User: A tryptophan sits just before the active-site cysteines of bacterial thioredoxin, and I have a nanobody designed against the surface around it.

The target is: MPASDTPLDVNATDFDDIIQQASVPVLVDFWASWCGPCQAAAPEVAKLAKSNAGKALVLKVNTEQQQALAARYGVRSIPFFAVFKNGQIHWQQAGLMSAAQLNQALHS

The starting binder is: QLQLVESGGGLVQAGGSLRLSCTASGSTYDAGWFRQGPGKEREFVAYIYEDGSSTYYADSVKGRFTISRDNAKNTLYLQMNSLKSEDTAVYYCAAATPQSYFPPVWGKGTRVTVSS

This is the structural model for those sequences.
């Protein structure tokens, strides 16, 4: 996948393609517009993407548009973060997190 | 089907306080309060996580408003102190549920008018 210094907004098809093909860790932010803490997380997620360009991918999944995808991962509290490595979930957590906390999870 | 009913709205003088309630017909996950002022889009006010342990507020209400919940009563609260004329709005609660995961379920609103 191409290196990106910004989070990528993805649908379920692109999500599946990226998770299956990525050779670097992938952090996923499940969010929704009605969720105030998700809005607070957005700049932290952007910082994460910028500092990890070429080393990791950062995806955003809008849970209102991608309800089936959110359900697949049991998302019930947002923002919800998951780290994928080699197509498999390695870490997940709900709640507002800083870029530093997310970076630690991404490289754990 | 989950129902949310807000109550506690009314007319209050600037500087005063008001407590809103939102009673759900069943269990809810994350929930929040929102408001829509005259001629404005609906805006976020406060958010509370399912277990009540963490909260988040819009900058315009920090220090004045407190969101809370009593899960035994399926009720959300918004304590509004130091009210300003800018707080005049219809206040809505919203909650995520197992049956309406995304998008959330919305209440019909309760009107708050802050007079000077």
């Amino acid at each position: 996948m191409p290196a990106s210094d910004t989070p990528l907004d993805v649908n379920a098809t692109d999500f599946d393609d990226i998770i299956q093909q990525a050779s670097v860790p992938v952090l996923v932010d499940f969010w929704a517009s009605w969720c105030g803490p998700c809005q607070a997380a957005a700049p932290e997620v952007a910082k994460l993407a910028k500092s990890n360009a070429g080393k990791a991918l950062v995806l955003k999944v809008n849970t209102e548009q991608q309800q089936a995808l959110a359900a697949r991962y049991g998302v019930r509290s947002i923002p919800f973060f998951a780290v994928f490595k080699n197509g498999q979930i390695h870490w997940q957590q709900a709640g507002l997190m800083s870029a530093a906390q997310l970076n630690q999870a991404l490289h754990s | 089907q989950l129902q949310l009913v807000e109550s506690g709205g009314g007319l209050v003088q600037a500087g005063g306080s008001l407590r809103l309630s939102c009673t759900a017909s069943g269990s809810t996950y994350d929930a929040g309060w929102f408001r829509q002022g005259p001629g404005k889009e609906r805006e976020f006010v406060a958010y509370i996580y399912e277990d009540g342990s963490s909260t988040y507020y819009a900058d315009s209400v920090k220090g004045r408003f407190t969101i809370s919940r009593d899960n035994a009563k399926n009720t959300l609260y918004l304590q509004m102190n130091s009210l300003k004329s800018e707080d005049t709005a219809v206040y809505y609660c919203a909650a995520a549920t197992p049956q309406s995961y995304f998008p959330p379920v919305w209440g019909k609103g309760t009107r708050v008018t802050v007079s000077s």

How do they meet?

Expert: All structures and binding effects discussed here are computed, not measured. Numbering runs sequentially along each chain, without an antibody scheme.

Target Trp34 lies against binder Phe34, Tyr47, Ala96 and Pro104. Binder Tyr56 covers the helix start around target Pro37, while binder Phe102 reaches another helix at target Gln67 and Ala70. Along a target loop, Arg76 forms a salt bridge with binder Glu50, and Ser77 hydrogen-bonds to binder Asp30.

User: What does mutating binder Tyr47 to Phe do?

Expert: It is predicted to impair binding. Both rings touch target Trp34, Cys35 and Pro37, so the contacts do not explain why losing the hydroxyl matters. The starting design remains the template, the best version so far, on which each candidate is built.

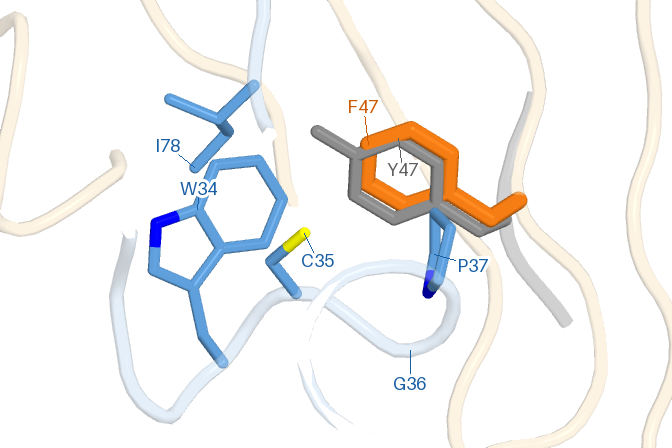
Binder Tyr47 to Phe, with the old side chain gray, the new one orange, and target Trp34, Cys35 and Pro37 blue. The close-ups each come from a single predicted structure, whose polar contacts are dashed; the text follows the consensus of the predictions, so the two can differ.

User: And Tyr47 to Trp?

Expert: This candidate is predicted to improve binding and becomes the template. Trp47 keeps the same partners, while binder Phe44, Ala94 and Pro103 gain contact with target Pro37, Trp34 and Gln67, respectively. The broader ring may seat the binder more snugly on this nonpolar patch.

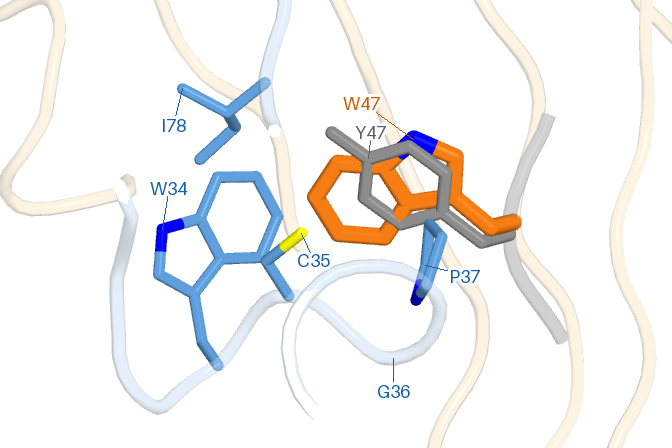
Binder Tyr47 to Trp, beside target Trp34, Cys35 and Pro37.

User: What about binder Tyr101 to Ile?

Expert: The mutation is computed to be unfavorable, so Tyr101 stays. Tyrosine touches target Val75 and Arg76 and hydrogen-bonds to the Arg76 backbone, whereas isoleucine only rests against Arg76. Binder contacts with target Trp34 and Cys35 also thin out, so the cost may be partly indirect.

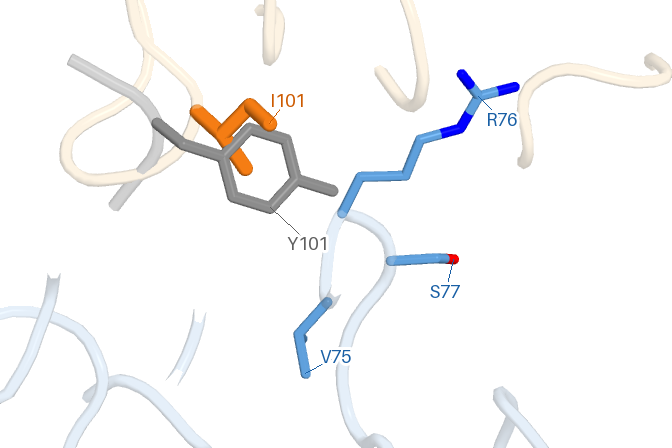
Binder Tyr101 to Ile, near target Val75, Arg76 and Ser77.

User: How does binder Pro103 to Ile fare?

Expert: It is predicted to boost binding and is carried forward. Proline meets only target Gln67, while isoleucine also reaches Glu64, plausibly covering the nonpolar stems of these polar side chains. Among other shifts, binder Tyr49 replaces Asp30 in hydrogen-bonding to the target Ile78 backbone.

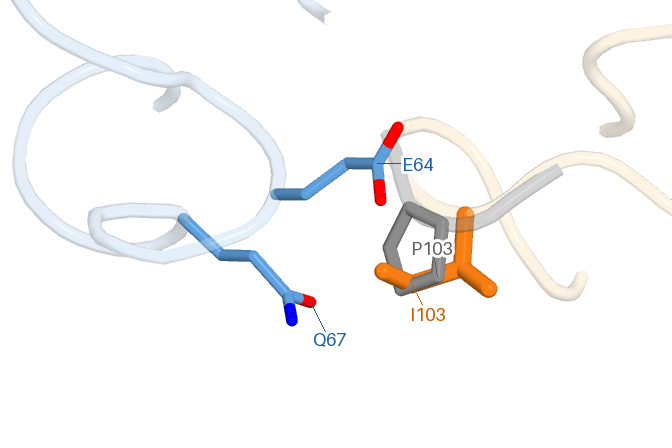
Binder Pro103 to Ile, with target Glu64 and Gln67.

User: Suppose we change binder Tyr56 to Ile?

Expert: That is predicted to diminish binding, and the template stands. The tyrosine spans target Gly36, Pro37, Ala40 and Leu96, but isoleucine retains just Pro37 and Leu96. A flat ring probably covers the small residues of this helix better than a branched chain.

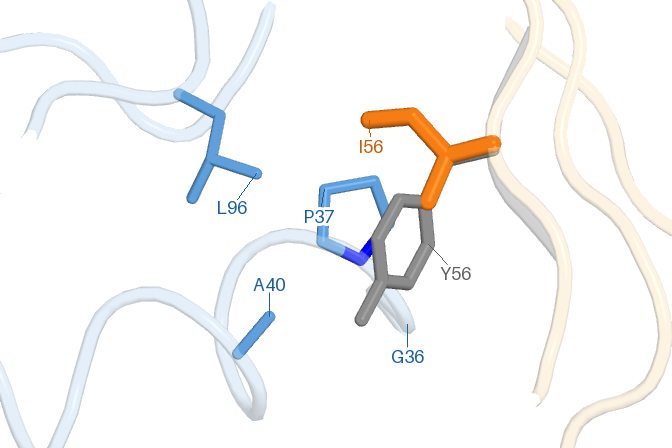
Binder Tyr56 to Ile, with target Gly36, Pro37, Ala40 and Leu96.

User: What happens with binder Trp47 to Val?

Expert: Valine is computed to be strongly unfavorable and is set aside. It still meets target Pro37 but loses Trp34 and Cys35, and binder Ala94 also parts from Trp34. It seems too short to fill the space.

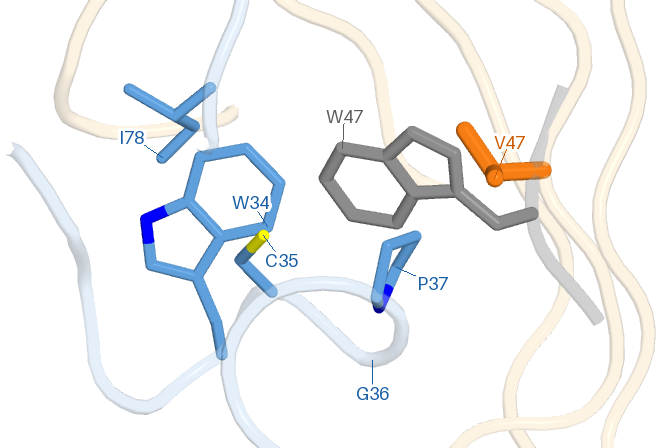
Binder Trp47 to Val, beside target Trp34, Cys35 and Pro37.

User: And binder Ile103 to Ala?

Expert: The template keeps isoleucine, since alanine is predicted to impair binding. Its methyl group only grazes target Glu64 and Gln67, where isoleucine makes full contact. Together with the proline comparison, this suggests that reach matters here.

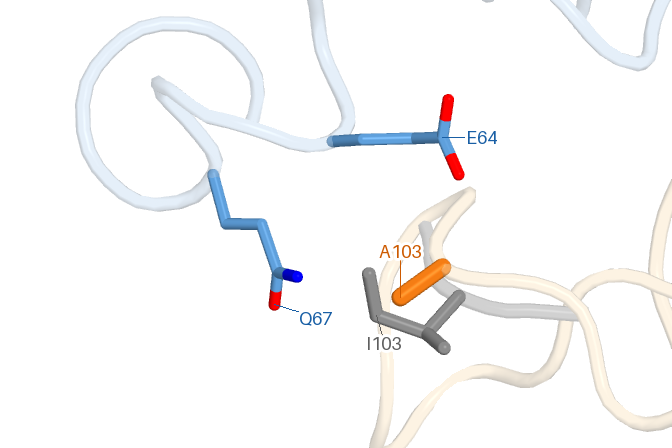
Binder Ile103 to Ala, with target Glu64 and Gln67.

User: What is the effect of binder Asp30 to Gly?

Expert: It is predicted to diminish binding sharply, so aspartate stays. Glycine gives up the hydrogen bond and packing with target Ser77 and merely brushes target Trp34. Binder Tyr49 also loses its hold on target Ser77 and Ile78, suggesting that Asp30 helps position the binder along this loop.

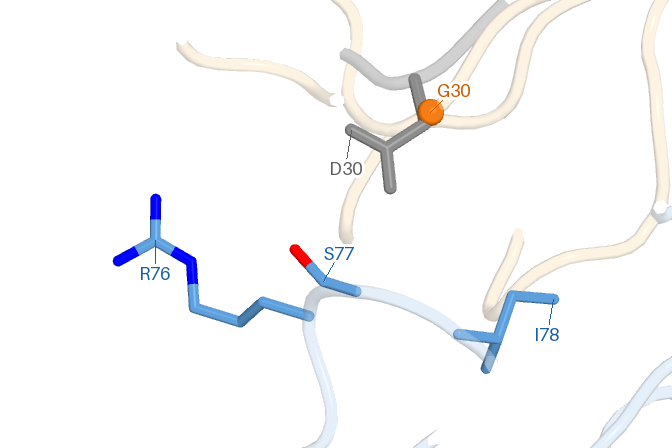
Binder Asp30 to Gly, near target Arg76, Ser77 and Ile78.

User: How about binder Tyr101 to Glu?

Expert: Glutamate is computed to be favorable and joins the template. Tyrosine leans on target Arg76, whereas glutamate only skims target Val75, but binder Tyr29 gains a hydrogen bond to Arg76. That bond may help, as may negative charge near the arginine, although Glu101 shows no salt bridge.

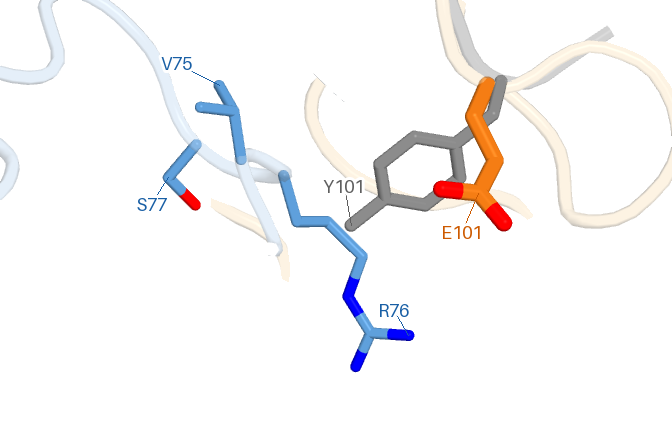
Binder Tyr101 to Glu, near target Val75, Arg76 and Ser77.

User: What does binder Trp47 to Leu give?

Expert: Predicted binding is about unchanged, and the template retains Trp47. Leucine loses target Cys35 but, unlike valine, still reaches Trp34 as well as Pro37. Elsewhere, binder Tyr49 gains contacts with target Ile78 and Gly95, perhaps offsetting losses at binder Tyr29 and Tyr56.

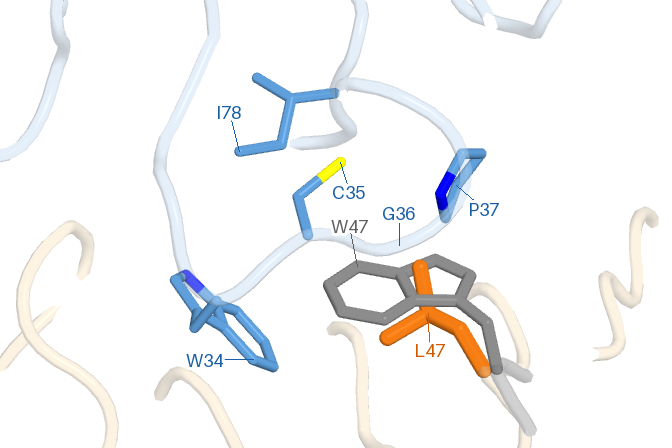
Binder Trp47 to Leu, beside target Trp34, Cys35 and Pro37.

User: And binder Asp30 to Thr?

Expert: This candidate is predicted to impair binding severely and is dropped. Threonine touches target Trp34 instead of bonding to target Ser77. Its hydroxyl apparently cannot stand in for the carboxylate.

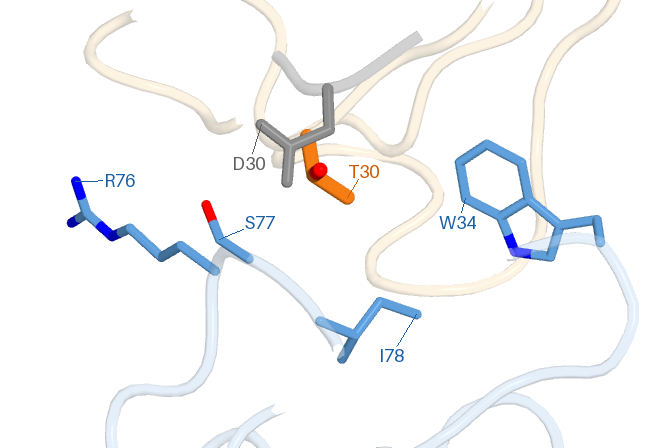
Binder Asp30 to Thr, with target Trp34, Arg76, Ser77 and Ile78.

User: How does binder Tyr49 to Val compare?

Expert: It is computed to be roughly neutral, so Tyr49 remains. Valine hardly reaches target Ser77 and loses the hydrogen bond to the target Ile78 backbone. That bond may offer little net gain, since polar groups must give up water to pair.

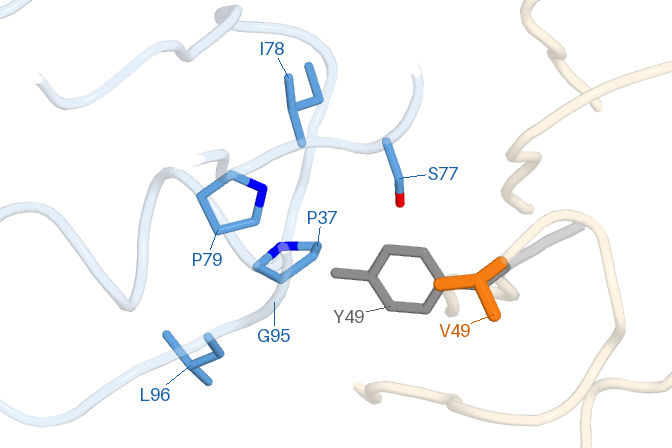
Binder Tyr49 to Val, near target Ser77, Ile78, Pro79 and Gly95.

User: What about binder Trp47 to Gln?

Expert: Glutamine is predicted to diminish binding and is not kept. It holds target Pro37 but loses Trp34 and Cys35, and hydrogen bonds from binder Tyr29 and Tyr49 disappear. A polar amide is probably a poor match for this nonpolar patch.

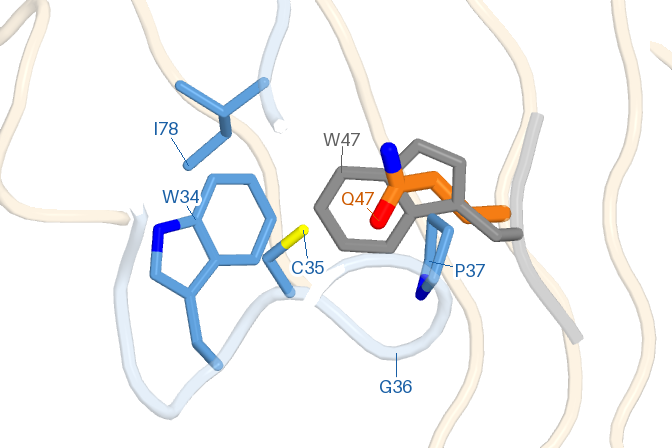
Binder Trp47 to Gln, beside target Trp34, Cys35 and Pro37.

User: What comes of binder Asp30 to Ser?

Expert: Serine is computed to be highly unfavorable, leaving the template as it is. Aspartate bonds to target Ser77, but this candidate cannot be placed reliably on the target, so its own contacts offer no explanation.

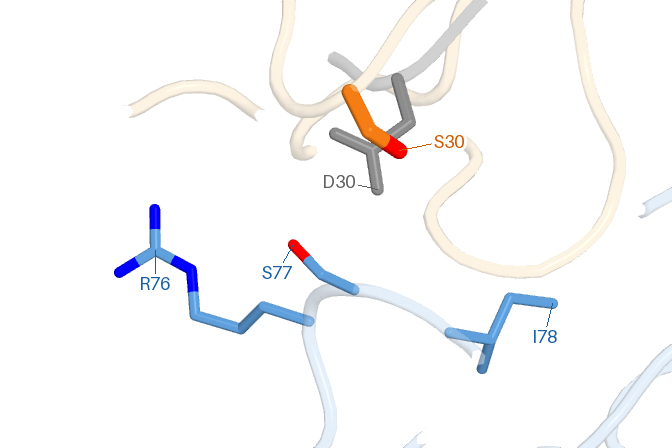
Binder Asp30 to Ser, with target Arg76, Ser77 and Ile78.

User: And binder Pro104 to Phe?

Expert: That mutation is predicted to impair binding greatly, so proline stays. Proline nestles against target Trp34, while the arrangement with phenylalanine is too uncertain to interpret. Crowding or lost loop rigidity could be responsible.

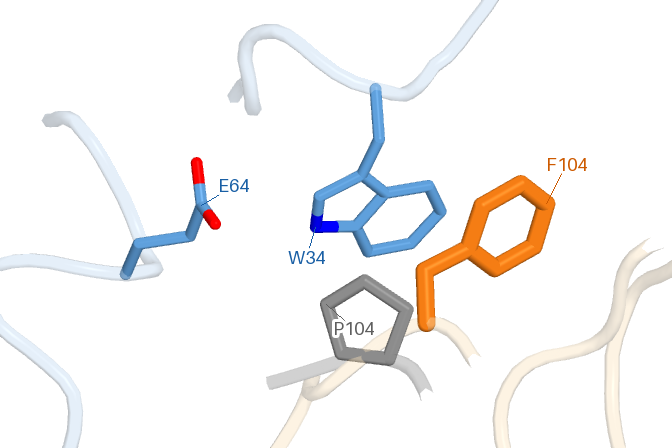
Binder Pro104 to Phe, with target Trp34 and Glu64.

User: How does binder Asp30 to Asn fare?

Expert: It is predicted to diminish binding, and Asp30 is retained. Asparagine loses the bond to target Ser77 and makes only glancing contact there and at target Trp34, Arg76 and Ile78. Its penalty is milder than those of glycine, threonine and serine, suggesting that aspartate's shape and charge both contribute.

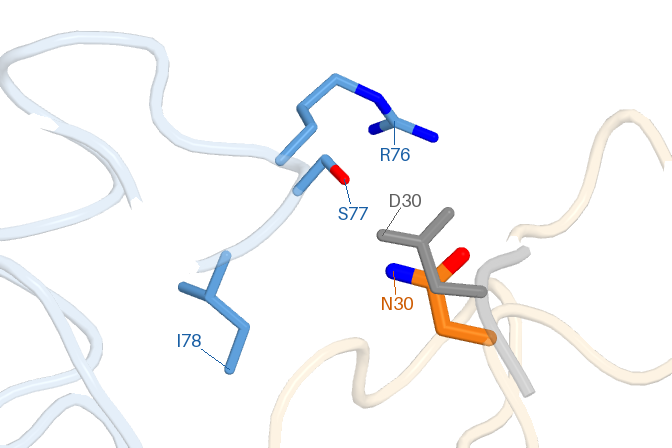
Binder Asp30 to Asn, near target Arg76, Ser77 and Ile78.

User: What about binder Ala31 to Leu?

Expert: Leucine is computed to be very unfavorable and is not adopted. Alanine lightly brushes target Trp34, whereas leucine finds no consistent partner. Binder Tyr29 and Tyr49 lose their hydrogen bonds to target Arg76 and Ile78, so the bulk may displace neighboring residues.

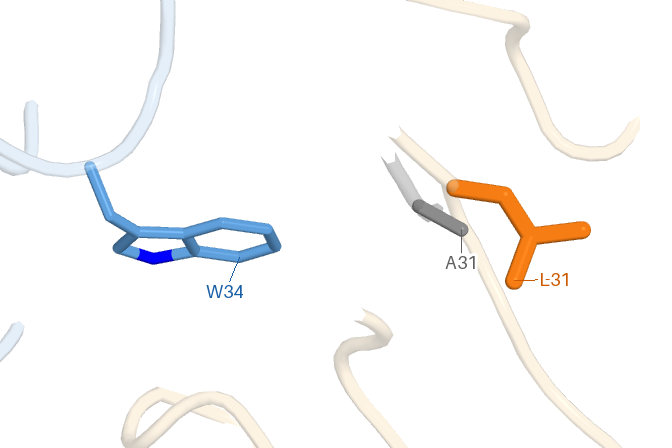
Binder Ala31 to Leu, with target Trp34.

User: Which design is best overall, and what does this target want?

Expert: The best combines Tyr47 to Trp, Pro103 to Ile and Tyr101 to Glu. It is predicted to improve binding greatly over the start, and its interface is modelled with confidence.

Its sequence is: QLQLVESGGGLVQAGGSLRLSCTASGSTYDAGWFRQGPGKEREFVAWIYEDGSSTYYADSVKGRFTISRDNAKNTLYLQMNSLKSEDTAVYYCAAATPQSEFIPVWGKGTRVTVSS

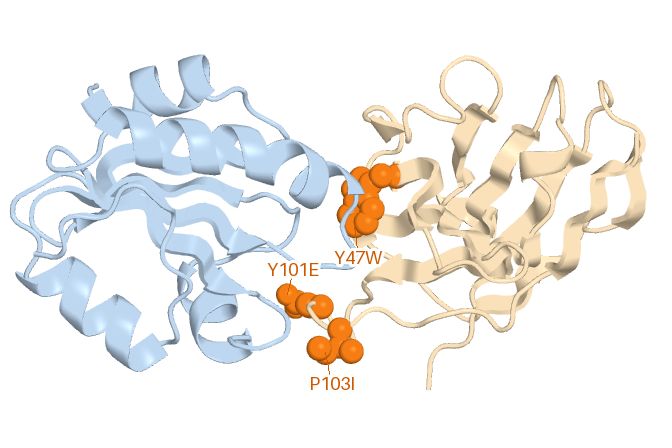
The final complex, with the target pale blue, the binder pale orange, and side chains that differ from the start as orange spheres.

The predictions favor nonpolar cover around target Trp34 and Pro37: tryptophan at binder position 47, with leucine about as good, a tyrosine ring at 56 and compact proline at 104. Along the target's Arg76 and Ser77 loop, they favor binder Asp30 over every replacement tried, and glutamate at 101. Isoleucine at binder 103 supplies the reach to target Glu64 and Gln67. Binder position 49 tolerates valine, while binder Glu50 and Phe102 make contacts whose worth is untested.

The predictions argue against short or polar side chains, and also phenylalanine, at binder 47, uncharged replacements at 30, added bulk at 31 or 104, isoleucine at 56 or 101, and trimming 103.